Interviewer: The target is a bacterial chromosome partitioning protein: MIIAIANRKGGTGKTTTSVNLAAEWGRQGARVLVIDLDTQGHCALGLGCAHKRPANACIHTIFRHAHTELPSLIESTPVTGVDLLAADTRFDGRGLEWGVDCLYQCLQRDHLISAYTHIIIDTPPTLDAVLINALTAADGVVLPLIPHHLSEVGALQLAQLIYKVRSSYNPRLKSIGILPIMLDARLNLHRQVLDNLIKHFGQARILRGIRSNIRLAEAFAAAQPVCYFSPRSPGAMDYHLLSKELASLWEAHF

The starting nanobody is: QWQLVESGGGLVQAGGSLRLSCTASGFTFSEYEMGWYRQTAGNEREWVAFIINEVIKVYADSVEGRFTISRDNAKNTVYLQMNSLKPEDTAVYYCAARYDSARRREPIDYWGQGTPVTVSS

Modelled complex:
Amino acid sequence: MIIAIANRKGGTGKTTTSVNLAAEWGRQGARVLVIDLDTQGHCALGLGCAHKRPANACIHTIFRHAHTELPSLIESTPVTGVDLLAADTRFDGRGLEWGVDCLYQCLQRDHLISAYTHIIIDTPPTLDAVLINALTAADGVVLPLIPHHLSEVGALQLAQLIYKVRSSYNPRLKSIGILPIMLDARLNLHRQVLDNLIKHFGQARILRGIRSNIRLAEAFAAAQPVCYFSPRSPGAMDYHLLSKELASLWEAHF
Amino acid sequence: QWQLVESGGGLVQAGGSLRLSCTASGFTFSEYEMGWYRQTAGNEREWVAFIINEVIKVYADSVEGRFTISRDNAKNTVYLQMNSLKPEDTAVYYCAARYDSARRREPIDYWGQGTPVTVSS
């Protein structure tokens, strides 16, 4: 199962979601591959394997050299069951042209779709060929967002792109999951925005929320997933429940 | 038993307009994504437009700005308003319904029988 984690806005919990969801499935005995397409390179930080890498050791090299064998780029992480294809923090795609399905073709060619039960793609926030490549490879998209009045507009704009990619390039793409993050039940604004999201997307596309929890930020700063850093915290519980919900919805029988 | 019935096709001169309708029965219409495909002789069906709900609408590049999709859940009907028609728009137009379920792998659950559209030069 290939899941893209997408949002147009930085600082909206994409990397936190990617890392903690990967760790939850890895802890449950899954073989998980995290693909970091965001040039900020934060997945390596959150998985505890930050270090300097040459450009030809990073996933973005496939956009220069499509014949690159992905297994030669895969790194083990300290997180049980989780491997990484790390970002090139210096990648600049200017002057390069590649197919919309370059990533998917590499994953198929190198048999990674069968080698891993879960593949999580952390996407760049920019609307570019890298984001289109992630969406063309994905079976589903998780959209983390903080519930405030501008989140609805951004979610609708990204949803239109995702459904256009599905119709044009990727008929395998199942659905969008809207993931409310930093939830505070005391705020009327959060309830109001969630009600509007349900109205526009339908209840089935609104995932369980992740509560506001300081342990999530502390875990990332400690270079650990929250299920290891603070296993009994609300944040750890919420990502555990999210991992089960996504398995039920998207690993569904065919 | 489910049904999708298209109407509104016909012959029109280039630059003209047509409005296609598709009326559904036998399933909960509001739970389905609705769309239009078209097919020319000897080619595969190609997507034209989809409407997820009254707000989320997507179009193929070849028709964007000229075609408008809409739906009326109270009448179980999806519409395609086709303006500024070109001879290249000549095809059989098919109504399509898709249940948006993570449990399904098929792109389209239900197809209409098609309504022919001819755009003369």
């Amino acid at each position: 199962m290939i899941i893209a984690i997408a949002n147009r806005k930085g600082g909206t919990g994409k990397t936190t979601t990617s890392v903690n969801l990967a760790a939850e499935w890895g802890r449950q005995g899954a073989r998980v591959l995290v693909i970091d397409l965001d040039t900020q390179g934060h997945c390596a930080l959150g998985l505890g394997c930050a270090h300097k890498r040459p450009a030809n050791a990073c996933i973005h090299t496939i956009f220069r050299h499509a014949h690159t064998e992905l297994p030669s780029l895969i790194e083990s992480t300290p997180v049980t069951g989780v491997d990484l294809l790390a970002a090139d923090t210096r990648f600049d795609g200017r002057g390069l042209e590649w197919g919309v399905d370059c990533l998917y073709q590499c994953l198929q060619r190198d048999h990674l779709i069968s080698a891993y039960t879960h593949i999580i793609i952390d996407t760049p926030p920019t609307l570019d060929a890298v984001l289109i490549n992630a969406l063309t490879a994905a079976d589903g998209v998780v959209l983390p967002l903080i519930p405030h009045h501008l989140s609805e507009v951004g979610a609708l704009q990204l949803a239109q792109l995702i459904y256009k990619v599905r119709s044009s390039y990727n008929p395998r793409l199942k659905s969008i999951g809207i993931l409310p993050i930093m939830l505070d039940a005391r705020l009327n604004l959060h309830r109001q925005v969630l009600d509007n999201l349900i109205k526009h997307f339908g209840q089935a596309r609104i995932l369980r929320g992740i509560r506001s929890n300081i342990r999530l930020a502390e875990a990332f700063a400690a270079a650990q997933p929250v299920c290891y850093f603070s296993p009994r915290s609300p944040g750890a519980m919420d990502y555990h429940l999210l991992s089960k919900e996504l398995a039920s919805l998207w690993e569904a029988h065919f | 038993q489910w049904q999708l019935v298209e109407s509104g096709g016909g012959l029109v001169q280039a630059g003209g307009s047509l409005r296609l309708s598709c009326t559904a029965s036998g399933f909960t219409f509001s739970e389905y994504e609705m769309g239009w495909y078209r097919q020319t002789a000897g080619n595969e069906r190609e997507w034209v437009a989809f409407i997820i709900n009254e707000v989320i609408k997507v179009y193929a590049d070849s028709v964007e700005g000229r075609f408008t999709i809409s739906r009326d859940n109270a009448k179980n009907t999806v519409y395609l308003q086709m303006n500024s028609l070109k001879p290249e728009d000549t095809a059989v137009y098919y109504c399509a319904a898709r249940y948006d379920s993570a449990r399904r792998r098929e792109p389209i659950d239900y197809w209409g029988q098609g309504t022919p559209v001819t755009v003369s030069s």

Designer: All structures and effects on binding here are a model's predictions, presumably reasonable but not measured.

Interviewer: Is the nanobody substitution Ile56→Tyr expected to enhance or reduce affinity?

Designer: Expected to reduce it. In CDR2, Ile56 rests against the target's Leu156, Tyr163 and Phe201. With tyrosine, no reliable binding pose emerges, perhaps because this hydrophobic patch cannot accommodate the ring.

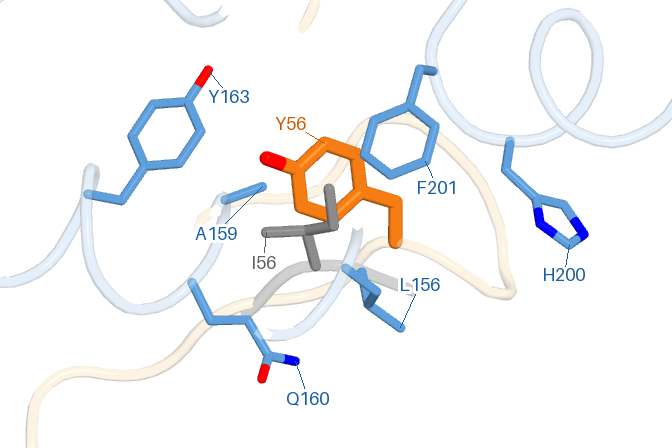
Ile56→Tyr, with the old side chain gray, the new one orange, and target residues including Leu156, Tyr163 and Phe201 blue. Only one of the repeated predictions is pictured each time, with dashes for its possible hydrogen bonds; a bond that most other predictions lack is treated as absent in the text.

Interviewer: Up, down or flat: where does predicted binding go with Arg104→His/Arg105→Tyr?

Designer: Down. In CDR3, Arg104 grazes the target's Lys174, and Arg105 lies against its Phe254. The mutant cannot be placed confidently, and neither substitution can be blamed alone.

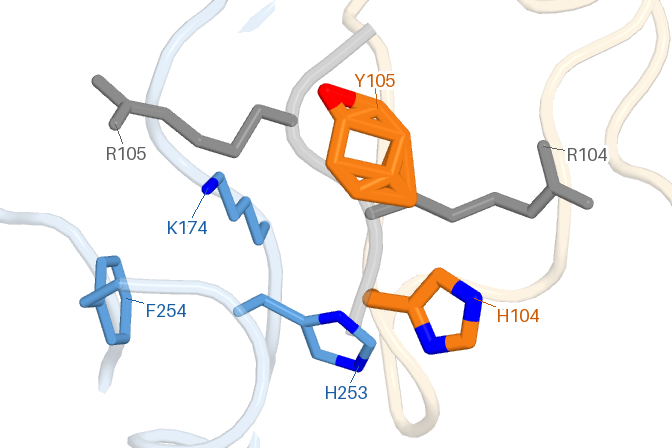
Arg104→His/Arg105→Tyr beside target Lys174, His253 and Phe254.

Interviewer: Is Ile52→Val predicted to be beneficial, detrimental or neutral?

Designer: Detrimental. Ile52, in CDR2, leans on target Tyr163. Valine is one carbon smaller and might cover that ring less well, but the mutant's pose is too uncertain to tell.

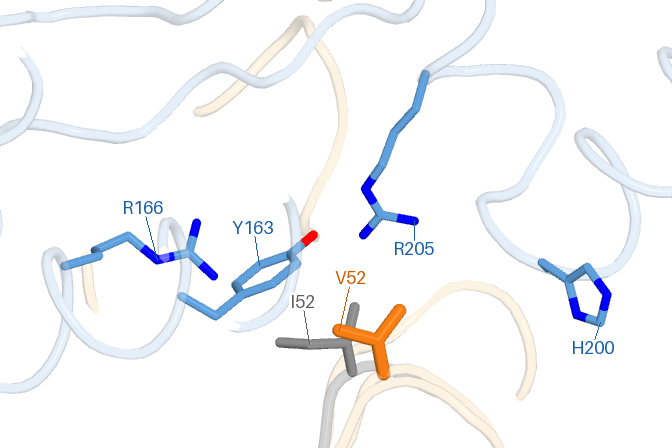
Ile52→Val near target Tyr163, Arg166, His200 and Arg205.

Interviewer: Good or bad for modelled binding: Asp100→Glu?

Designer: Good, so this mutant becomes the parent sequence, the one further substitutions build on. Asp100, in CDR3, forms a salt bridge with target Arg205. Glutamate keeps it and also packs against that arginine, probably through its extra reach. Elsewhere, nanobody Arg98 gains a hydrogen bond to the backbone of target Lys174, and nanobody Pro107 meets target Pro171.

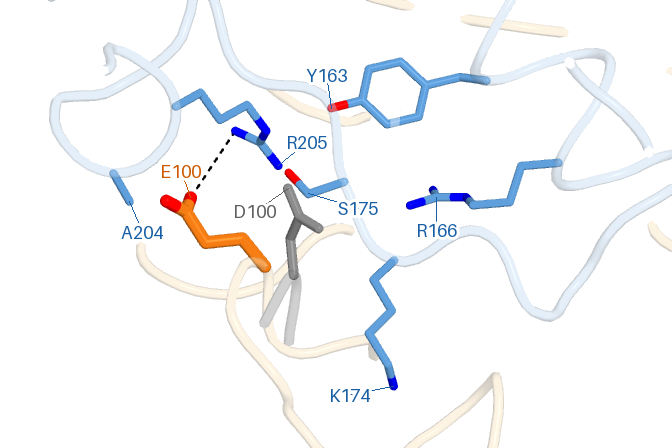
Asp100→Glu with target Arg166, Lys174 and Arg205.

Interviewer: Should we expect Ile56→Asn to enhance or reduce affinity?

Designer: To reduce it greatly. A polar amide replaces the hydrocarbon against target Leu156, Tyr163 and Phe201, and no dependable pose remains. Asparagine would likely give up water there without finding good hydrogen-bond partners.

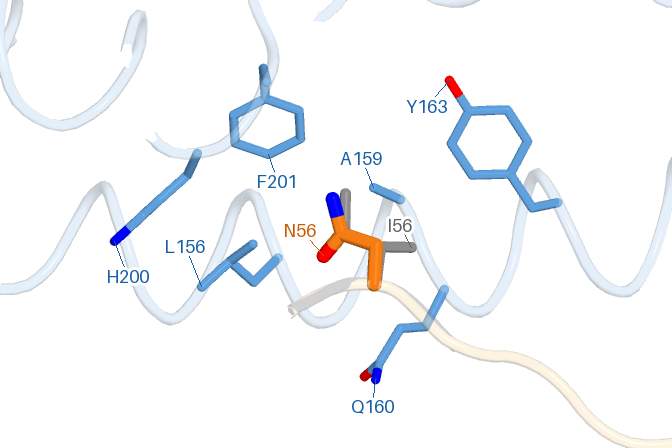
Ile56→Asn laid onto the parent sequence's pose, near target Leu156, Tyr163 and Phe201.

Interviewer: Does Arg105→Ser send predicted binding up, down or leave it flat?

Designer: Down. In this parent sequence, Arg105 only brushes target Lys174 and Phe254, yet serine leaves the pose unresolved. Such faint contacts do not explain the loss.

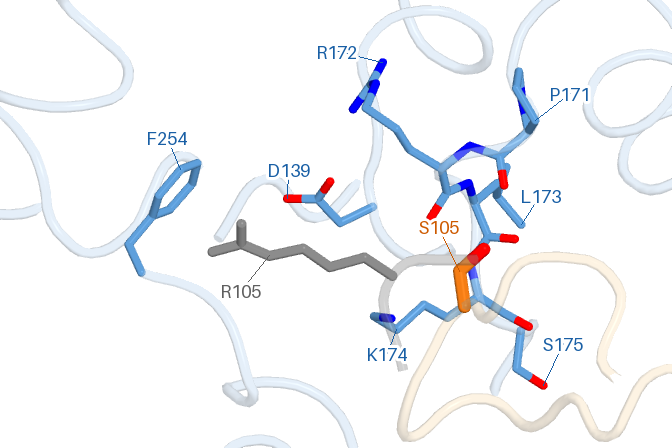
Arg105→Ser laid onto the parent sequence's pose, near target Lys174 and Phe254.

Interviewer: Which label fits Ile56→Phe: beneficial, detrimental or neutral?

Designer: Strongly detrimental, by prediction. Phenylalanine is hydrophobic, but no convincing pose replaces isoleucine's fit against target Leu156, Tyr163 and Phe201. Together with tyrosine and asparagine, it suggests that this patch needs a compact shape as well as nonpolar character.

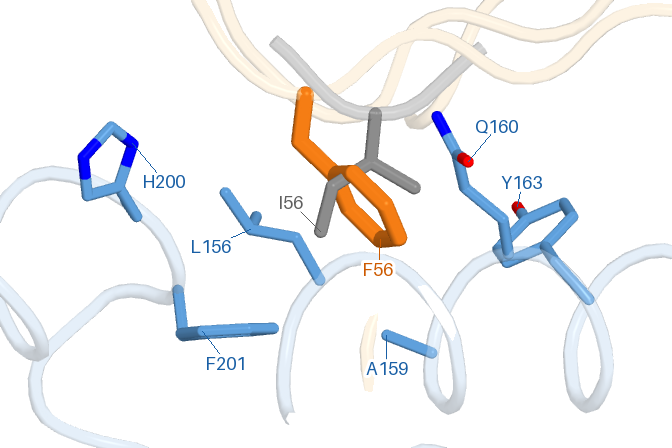
Ile56→Phe among target Leu156, Tyr163 and Phe201.

Interviewer: Is Asn53→Gly/Val55→Thr good or bad for predicted binding?

Designer: Good, and both join the parent sequence. In CDR2, Asn53 hydrogen-bonds to the backbone of target His200, while Val55 touches target Leu156. Afterwards, Gly53 hardly reaches that histidine, but Thr55 packs against it and hydrogen-bonds to it. Nanobody Trp47 loses its contacts with target Ser168. Threonine offers a hydroxyl on a valine-like shape, which may help, though the two substitutions share the result.

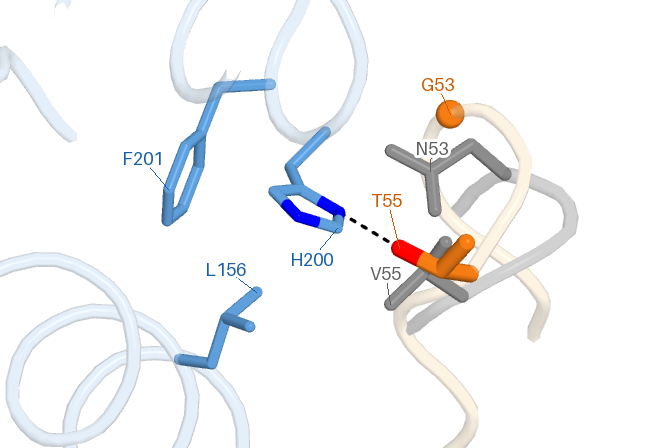
Asn53→Gly/Val55→Thr beside target Leu156, His200 and Phe201.

Interviewer: On this new parent sequence, is Arg105→Ser expected to enhance or reduce affinity?

Designer: Again expected to reduce it. A glancing contact with target His253 gives way to an equally light one with target Lys174, leaving the cause unclear.

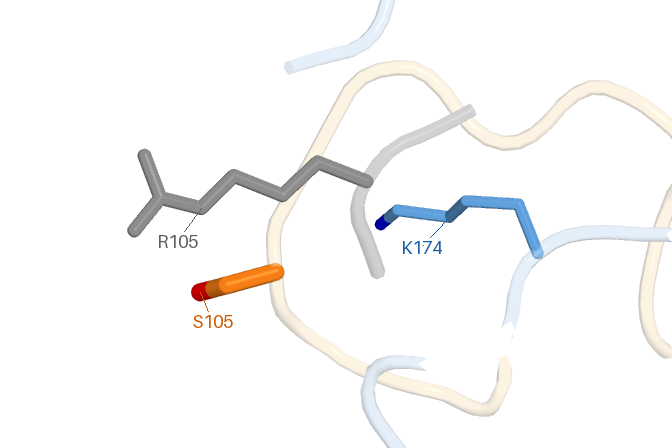
Arg105→Ser near target Lys174, with the old binder laid onto the new pose.

Interviewer: Up, down or flat for Ser101→Asp?

Designer: Predicted binding goes far up, and the substitution is kept. Ser101, in CDR3, has no steady partner, whereas aspartate sits against target Ala204. The pose shifts, bringing nanobody Phe50 onto target Tyr163, Arg166 and Ser167. Nanobody Val58 and Arg98 lose their packing on target Gln160 and Arg166, respectively. Aspartate makes no salt bridge, so the benefit may come from this reseating.

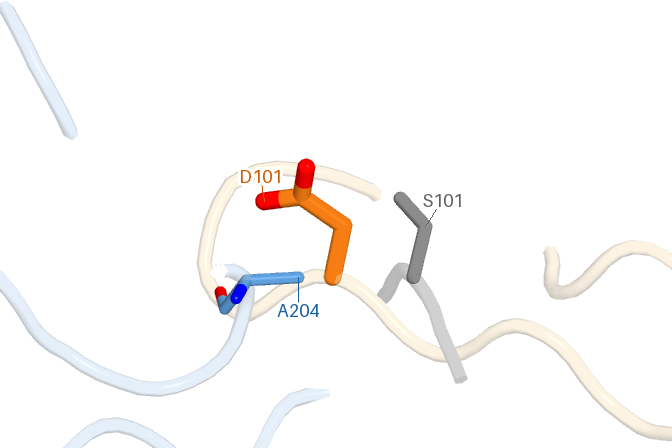
Ser101→Asp beside target Ala204.

Interviewer: Choose a label for Asp101→Met: beneficial, detrimental or neutral.

Designer: Predicted to be highly detrimental. Methionine still touches target Ala204, so that contact alone seems insufficient. The pose moves, and nanobody Phe50 leaves target Tyr163, Arg166 and Ser167. New packing by nanobody Ile56 and Val58 around target Gln160 apparently cannot compensate. A short acid may hold the loop in a way that neither serine nor methionine does.

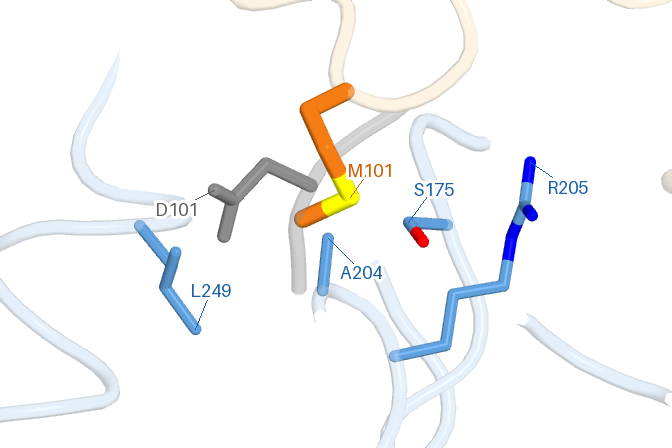
Asp101→Met with target Ser175, Ala204, Arg205 and Leu249.

Interviewer: Good or bad for computed binding: Thr55→Ala/Arg105→Gly?

Designer: Very bad. Ala55 still meets target His200 but cannot keep the hydrogen bond. Arg105 rests on target Met1 in the parent sequence, while Gly105 merely skims target Pro171, Leu173 and Lys174. In the shifted pose, nanobody Ile56 gains packing, but nanobody Phe50, Tyr59 and Tyr99 lose contacts with target Arg166, Lys164 and Ala204, respectively. The missing hydroxyl, a more flexible CDR3, or both could be responsible.

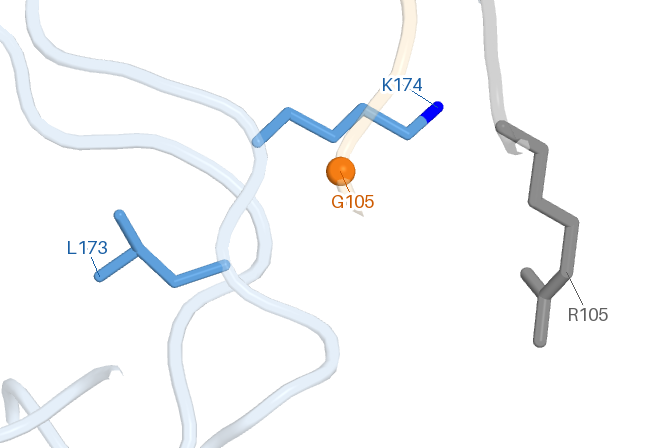
Arg105→Gly near target Leu173 and Lys174, with the old binder laid onto the new pose.

Interviewer: Is Ile52→Val expected to enhance or reduce affinity in the current parent sequence?

Designer: Expected to do neither, so isoleucine stays. Valine preserves the contact with target Tyr163, which nanobody Ile56 now touches too. The same substitution is unfavorable in the starting sequence, so tolerance here seems to depend on the surrounding interface.

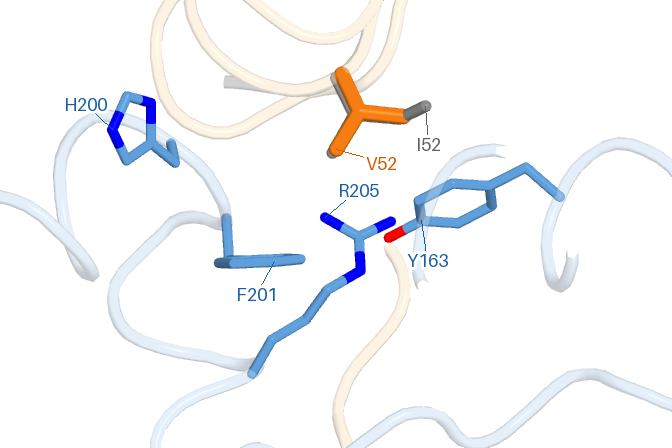
Ile52→Val near target Tyr163, His200, Phe201 and Arg205.

Interviewer: Up, down or flat: how does Arg103→Glu affect predicted binding?

Designer: Far down. Arg103, in CDR3, forms a salt bridge with target Glu245 and hydrogen-bonds to the backbone of target Ala204 and Ile206. Glutamate cannot donate those bonds and is presumably repelled by Glu245. It lies against target His253 instead, the pose changes, and nanobody Phe50 loses its packing.

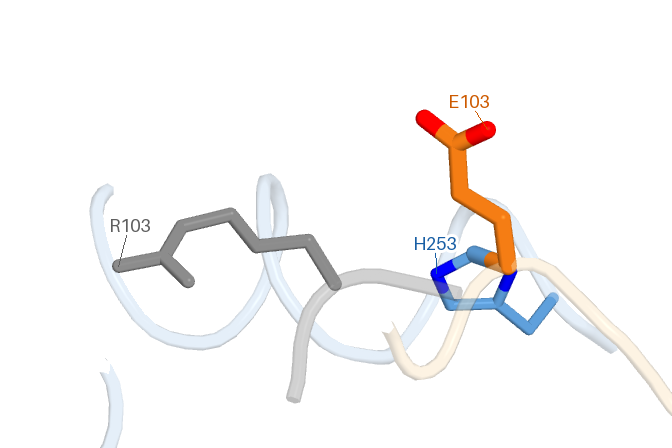
Arg103→Glu near target His253, with the old binder laid onto the new pose.

Interviewer: Beneficial, detrimental or neutral: Glu33→Trp?

Designer: Severely detrimental in the prediction. Glu33, in CDR1, forms salt bridges with target Arg166 and Arg205. Tryptophan removes the charge and adds bulk, either of which could explain why no trustworthy pose appears.

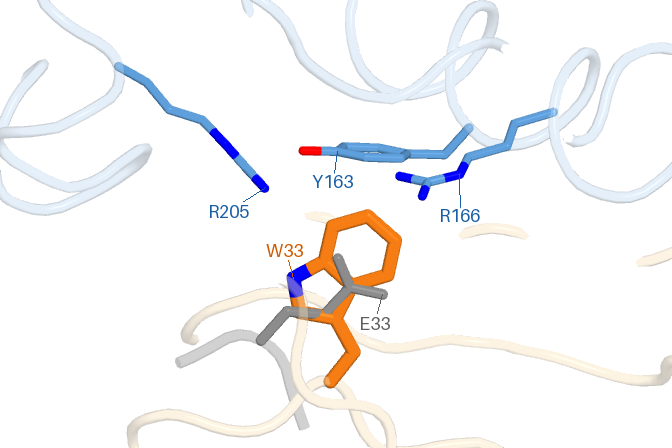
Glu33→Trp beside target Tyr163, Arg166 and Arg205.

Interviewer: Which sequence ranks best overall?

Designer: The one carrying Asn53→Gly/Val55→Thr/Asp100→Glu/Ser101→Asp. It has a confidently modelled interface and is predicted to bind far better than the start: QWQLVESGGGLVQAGGSLRLSCTASGFTFSEYEMGWYRQTAGNEREWVAFIIGETIKVYADSVEGRFTISRDNAKNTVYLQMNSLKPEDTAVYYCAARYEDARRREPIDYWGQGTPVTVSS

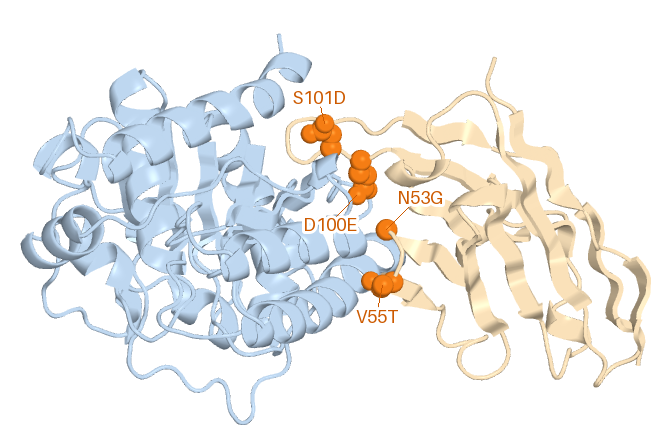
The whole final complex, with the target pale blue, the binder pale orange, and side chains that differ from the start as orange spheres.

Interviewer: What does this target want from a binder?

Designer: The predictions favor matched charges: binder Glu33 and Glu100 facing target Arg166 and Arg205, and binder Arg103 facing target Glu245. They also favor aspartate at binder position 101, in a pose that seats Phe50 on the target's Tyr163 helix. Framework residues Trp47, Asp61 and Glu64 contact that helix too, though no mutant tests them.

In CDR2, they favor isoleucine at 56 for the hydrophobic patch, a branched aliphatic residue at 52, with isoleucine the safer choice, and Gly53 together with Thr55 beside target His200. They argue against aromatic rings or a polar amide at binder position 56, methionine at 101, reversing the charge at 103, and tryptophan at 33. Binder Arg105 is also worth keeping, since every mutant replacing it ranks lower, although its contacts do not show why.